Designing an antibody Fv against a TusA family sulfurtransferase

The target, a TusA family sulfurtransferase from Pseudomonadota: MHILDLSGMMCPIPVLKTKKFLAPLISGEKVTIITTDPDSLQDLKDFCHKTGNYLESQTRSSDKIITIIVRR

The starting Fv: VH: QVQLVETGGGLVQPGGSLRLSCEASEISYIRDTETWVRQAPGKGLEWVSLIYSDSRPKLSDSLKGRFTVSRDNSKNTMNLEMNSLRAGDTAVYYCARLVLDGDQITFVWGQGTTVTVSS VL: AIQLTQSPSSLSASVGDRVTITCQATHDYRGILNWYQQKPGKAPKLLIYDADYLETGVPSRFSGSGFGTTFTFTISSLQPEDIATYFCHQLDGHAMIFGPGTKVEIK

Computed backbone of the complex, before any changes:
């Protein structure tokens, strides 16, 4: 299980770090991404839509956004 | 591939105004950052401004109050309004966009437009 | 605010030499550090993004490494077409900050 903690990073950094992290993964691997920038919720959703990676869930917890992405 | 073209540069006297435009060949699907960066003759690169696809602008602190950046998503253009120009604003002005393109993230730059502030 | 320095400010090397350029930030970096090549009269060209990721179409002789405050850019075997100025660049979500550049020349 992969965890990518991007707390404190602001647009566009979370998407850029996420794309880099996913690049070496194989299909079906999951990544839990932690962000604090409110813009990251929609940015990661759009990223998944554009790239074909599966957005499994997004939830808010306190000041954090937890996004789970499955490598296409 | 996105292509960016800057227009609006030229010769202007101190205290004058210019409007630069950056036209992109396609609309980005993801929330991209578009930016203006300038380079004075023989100098390094200096950040001027950025604007998000939702039209939120940020400008370099030293240029606030004199420069304004805006975006027209229907025309896929970004504009830089420059007022109260000074000799120190003489530079080549580049626009650049961070885009997702296929499997790659890339920074695409325009060719630049020259602004000369001279009496 | 983060400031970037580069060393050396210029260098001259022979074709085939290994060239190393260092970029130093004043504080722990939590954004993205990139490396650009700029030839006279041309726009900057992205070579390396996020410290070590080689952009598509960039020759494999270019590489980068580092994290935190110290980053290194390497040309493993200098070629005549690599004559240029090389910049580090930081994107941190609030601003873009550029290093002062390193001019690379052939002996």

Numbering is sequential along each chain. Antibody residues are marked heavy-chain or light-chain, and their partners belong to the target.

The target site has a loop, S7 to P12, whose M9, M10, C11 and P12 form a largely nonpolar surface with helical I13, V15 and L16. That helix also presents K17, K19 and K20, while another helical stretch contributes acidic D39, D43 and D46 along with Q42, F47, K50 and T51. All structures and outcomes here are computed predictions about the interface, not measurements.

1. Light-chain G31→E scores below the starting design. The glycine, in CDR-L1, hydrogen-bonds through its backbone to target K17, whereas the variant cannot be placed reliably. Glutamate could in principle make the same bond, so the contacts leave the loss unexplained.

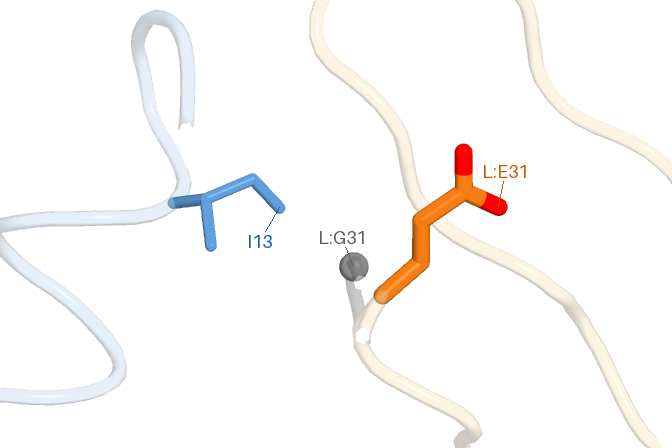
Light-chain G31→E near target I13, with the old side chain gray, the new one orange and target residues blue. Only one of the repeated predictions is pictured each time, with dashes for its possible hydrogen bonds; the description keeps to bonds found in a majority of the models.

2. Heavy-chain Y29→V/L98→Y/L100→M with light-chain R30→F is expected to reduce affinity. Originally, the CDR-H3 leucines rest against target P12, L16 and K19, the CDR-L1 arginine engages S7 and M9, and the CDR-H1 tyrosine only grazes the site. No dependable pose emerges, and no single replacement can be blamed.

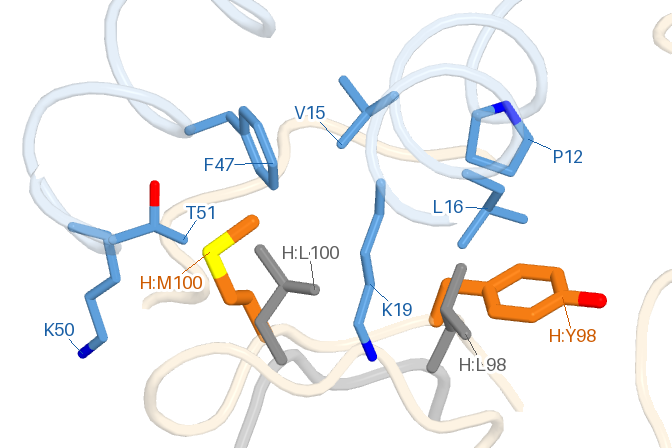
Heavy-chain L98→Y/L100→M among target P12, V15, L16, K19 and F47.

3. With light-chain R30→D, the modelled interface deteriorates. Arginine lies along target M9 and hydrogen-bonds to the S7 backbone; aspartate merely brushes G8, and neighboring light-chain G31 loses its bond to K17. This position probably benefits from arginine's reach and hydrogen-bond donors.

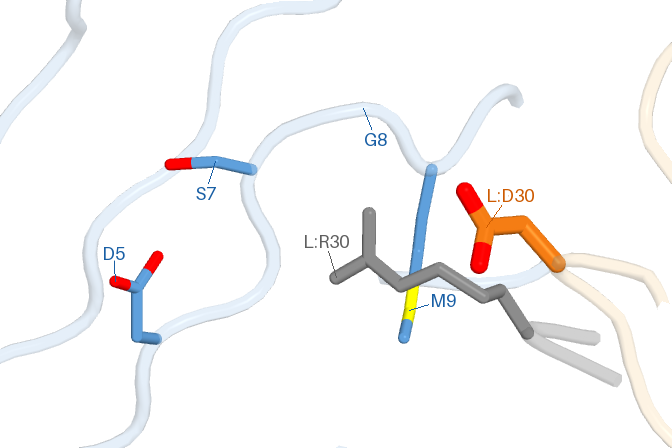
Light-chain R30→D beside target D5, S7, G8 and M9.

4. Heavy-chain D103→E with light-chain R30→I/Y49→F/D50→T is strongly disfavored by the calculation. Among the original residues, heavy-chain D103 in CDR-H3 forms a salt bridge with target R72, light-chain Y49 in the framework touches K20, and light-chain D50 in CDR-L2 pairs with K17 and K20. Removing the acid beside those lysines is a plausible cost, but the replacements come together and the new pose is uncertain.

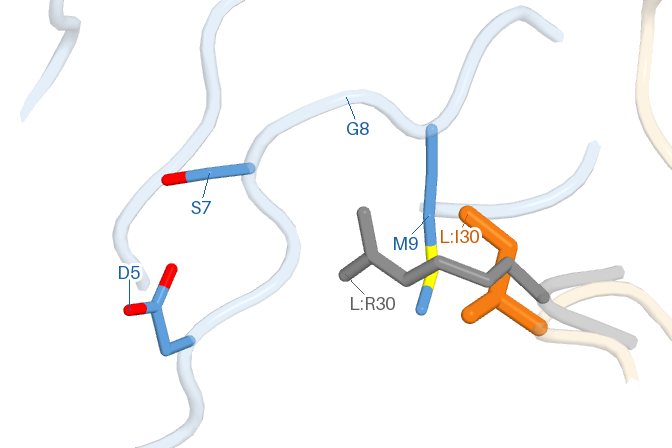
Light-chain R30→I with target D5, S7, G8 and M9.

5. Heavy-chain R56→Y with light-chain D50→W scores far below the starting design, which remains the running best. Both trade a charged group for an aromatic ring: the CDR-H2 arginine pairs with target D39, and the aspartate with K17 and K20. Lost charge pairing may be responsible, though there is no reliable structure to check.

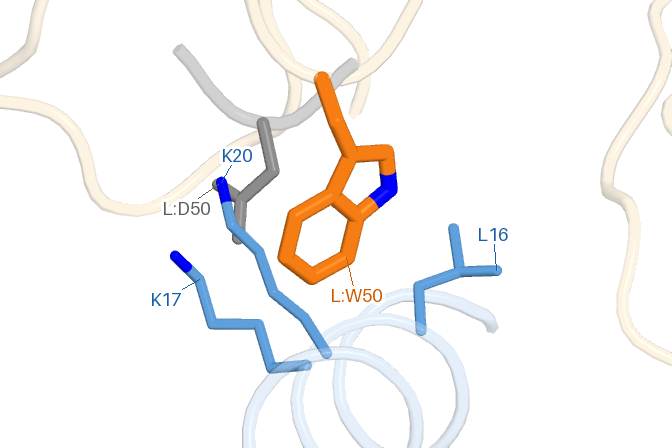
Light-chain D50→W beside target L16, K17 and K20.

6. Heavy-chain S28→R/Y52→F/L100→I with light-chain G31→W is expected to enhance affinity greatly and becomes the running best. The Fv settles into a different position. Heavy-chain I100 meets target C11 and P12 instead of the leucine's K19, and heavy-chain F52 in CDR-H2 meets M10 instead of the tyrosine's C11. Light-chain W31 keeps the backbone bond to K17, while heavy-chain R28 in CDR-H1 has no consistent partner. Heavy-chain S53 and D101 gain hydrogen bonds to D39 and K50, respectively, as the salt bridges from heavy-chain R56 to D39 and heavy-chain D103 to R72 disappear. A better fit around the nonpolar loop may explain the gain, but credit belongs to the whole set.

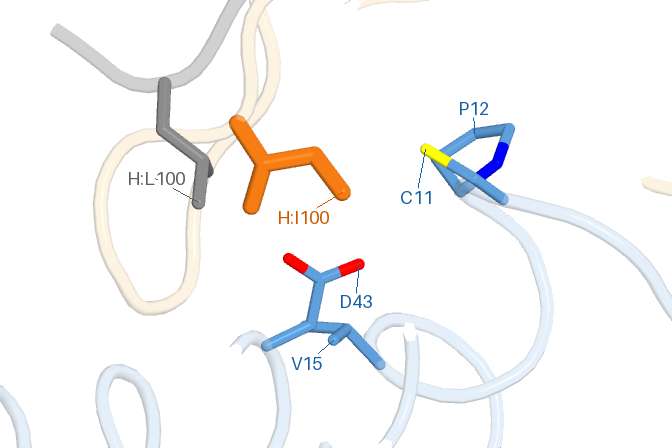
Heavy-chain L100→I near target C11, P12, V15 and D43, with the old binder laid onto the new pose.

7. Heavy-chain I30→S scores above the running best and is carried forward. In the current pose, neither side chain at this CDR-H1 position holds a lasting contact with the target. Serine may suit an exposed spot better, but the contacts do not explain the improvement.

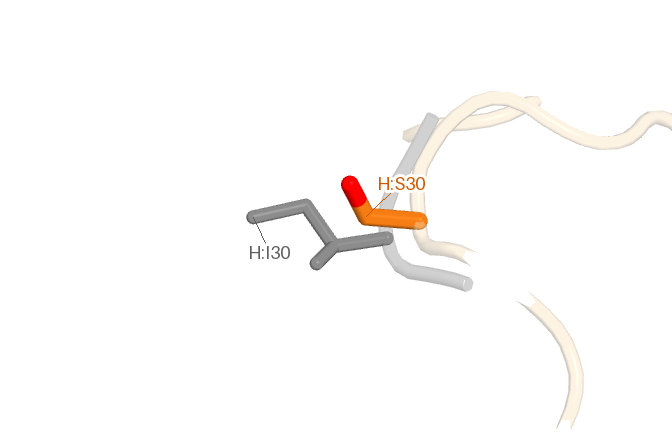
Heavy-chain I30→S, with no target residue close enough to draw.

8. Light-chain Y53→I is expected to hurt badly. This CDR-L2 tyrosine lies against target K19 and K20 and hydrogen-bonds to the K20 backbone; with isoleucine, the complex has no trustworthy pose. A short, branched side chain probably substitutes poorly for a ring that spans both lysines and carries a polar tip.

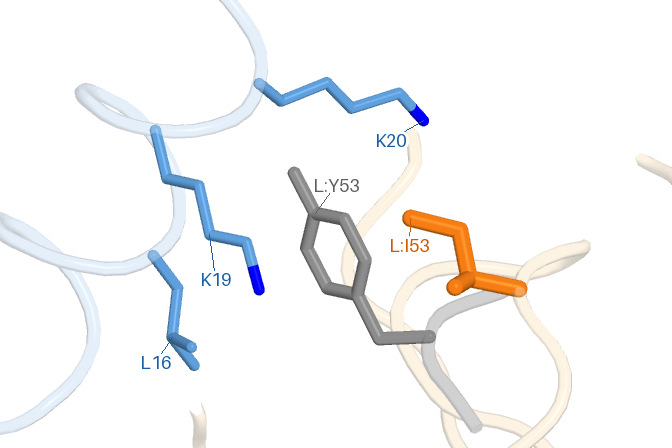
Light-chain Y53→I beside target L16, K19 and K20.

9. Heavy-chain Q104→E/I105→L with light-chain Y53→I/G93→P is disfavored by the calculation. The CDR-H3 replacements keep their partners, with the leucine still on target P12 and L16, and the CDR-L3 proline only skims the surface. Light-chain I53 retains K20 but loses K19 and the hydrogen bond. Given variant 8, it is the likeliest liability, although the setback is smaller here.

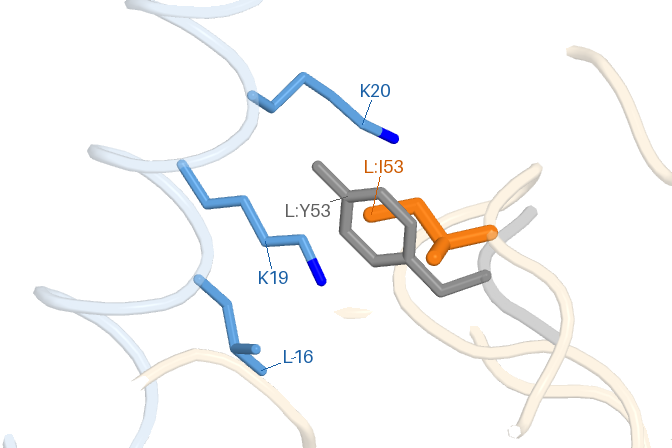
Light-chain Y53→I in this combination, with target L16, K19 and K20.

10. With heavy-chain D54→N and light-chain A95→S, the modelled interface improves, and both enter the running best. Neither position, in CDR-H2 and CDR-L3 respectively, steadily touches the target before or after. Light-chain L91 gains contact with target P12, suggesting an indirect effect that cannot be assigned to either replacement.

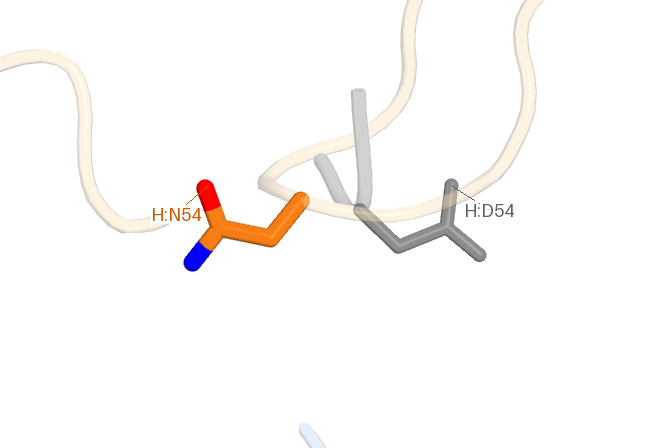
Heavy-chain D54→N, with no target residue within drawing range.

11. Heavy-chain T33→I/F52→Y/D101→R/G102→D scores far below the running best. Heavy-chain D101 in CDR-H3 holds target K50 by a salt bridge and a backbone hydrogen bond, and arginine keeps neither. As the Fv moves, heavy-chain R31 loses its bridge to D43 and approaches the similarly charged K50. Poorer charge matching seems to outweigh the new contact between heavy-chain I33 and P12.

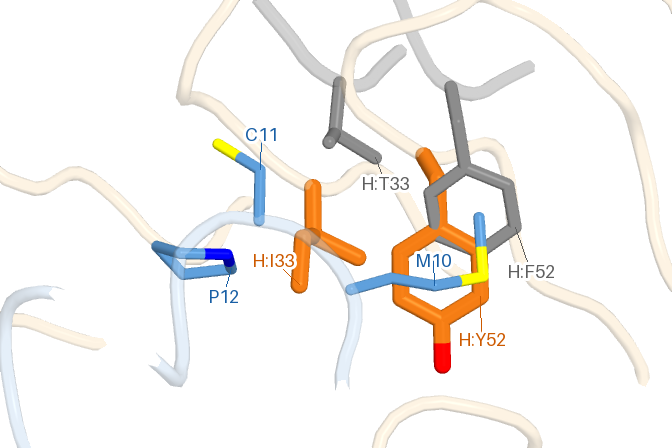
Heavy-chain T33→I/F52→Y near target M10, C11 and P12.

12. Heavy-chain I100→L/D103→L is expected to reduce affinity. Heavy-chain L100 keeps target C11 and P12 and adds V15 and D43. Heavy-chain L103 preserves the backbone bond to K19 but cannot make the aspartate's salt bridges to K19 and K50. The extra packing apparently fails to repay the lost charge.

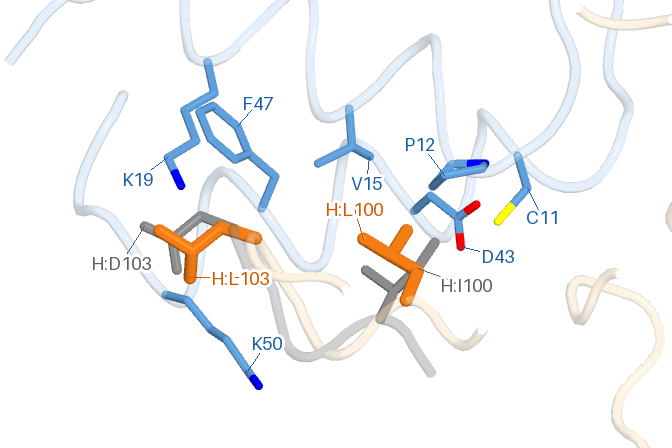
Heavy-chain I100→L/D103→L among target C11, P12, V15, K19, D43 and K50.

13. Under heavy-chain R31→S with light-chain R30→K/Y53→S/G93→S, the modelled interface deteriorates sharply. Heavy-chain S31 in CDR-H1 still touches target D43, but the arginine's salt bridges to D43 and D46 are gone and the pose changes. Light-chain K30 loses S7 and M9 despite staying positive, and light-chain S53 loses K19. Any of these losses could contribute, and new contacts such as light-chain S93 against M10 do not appear to compensate.

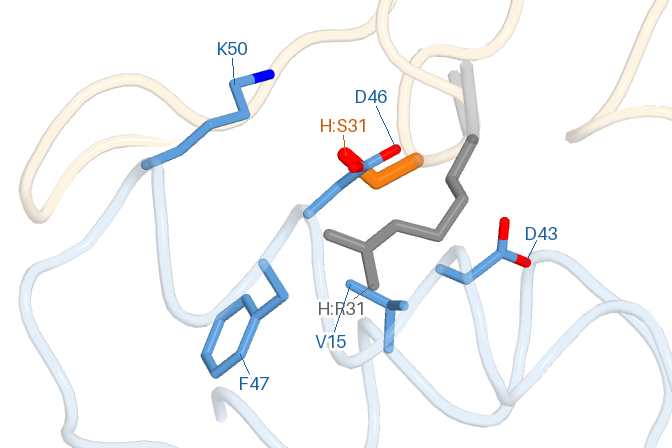
Heavy-chain R31→S near target D43, D46, F47 and K50, with the old binder laid onto the new pose.

14. Heavy-chain D103→L with light-chain H94→N is strongly disfavored by the calculation. Leucine again forfeits the salt bridges to target K19 and K50, and its packing now reaches only T51. The CDR-L3 position has no stable partner either way. Together with variant 12, this points to the aspartate's charge, although its replacement is never tested alone.

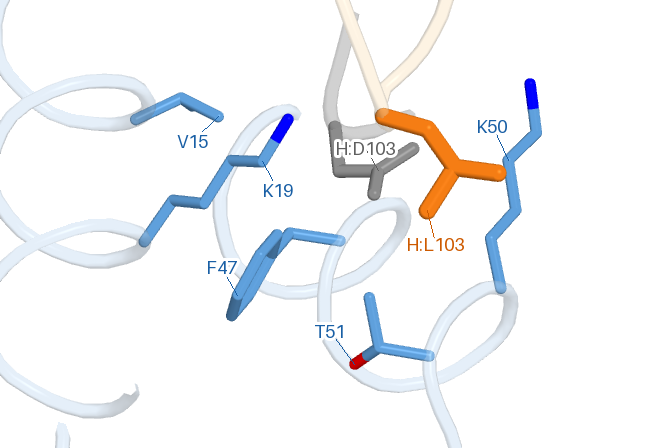
Heavy-chain D103→L among target V15, K19, F47, K50 and T51.

15. Light-chain Y53→Q is expected to hurt. Glutamine stays against target K20 and hydrogen-bonds to K19 in place of the ring's packing, while light-chain L91 loses P12. Since isoleucine also falls short, the broad aromatic surface probably matters more than polarity or hydrophobicity alone.

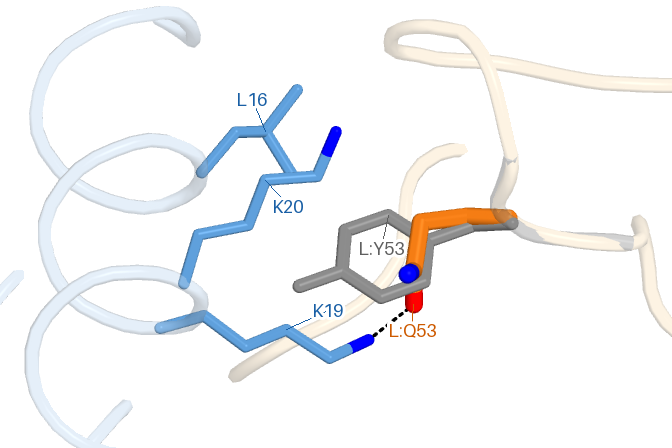
Light-chain Y53→Q beside target L16, K19 and K20.

The best design overall is variant 10, which scores far above the start. It carries heavy-chain S28→R/I30→S/Y52→F/D54→N/L100→I and light-chain G31→W/A95→S.

Its sequence: VH: QVQLVETGGGLVQPGGSLRLSCEASEIRYSRDTETWVRQAPGKGLEWVSLIFSNSRPKLSDSLKGRFTVSRDNSKNTMNLEMNSLRAGDTAVYYCARLVIDGDQITFVWGQGTTVTVSS VL: AIQLTQSPSSLSASVGDRVTITCQATHDYRWILNWYQQKPGKAPKLLIYDADYLETGVPSRFSGSGFGTTFTFTISSLQPEDIATYFCHQLDGHSMIFGPGTKVEIK

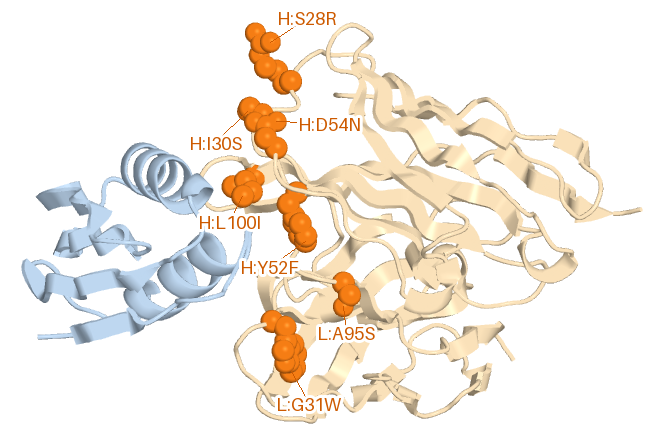
The final complex, with the target pale blue, the binder pale orange and side chains that differ from the start as orange spheres.

Against this target, the predictions favor a nonpolar center bordered by matched charges. Hydrophobic side chains at heavy-chain F52, L98, I100 and I105 and light-chain I32 and L91 cover target M10 to I13 and L16. Acids face the lysines: light-chain D50 and D52 at the K17 and K20 pair, and heavy-chain D101 and D103 at the K19 and K50 pair. Heavy-chain R31 supplies the positive partner for D43 and D46. Support for these roles comes from modelled contacts and combined replacements.

Single replacements give more direct support for a tyrosine at light-chain 53, across K19 and K20, and an arginine at light-chain 30, reaching S7 and M9. The predictions disfavor losing that ring, placing acids at light-chain 30 or 31, and combinations that neutralize or reverse the charges in the final salt bridges, even when new packing appears.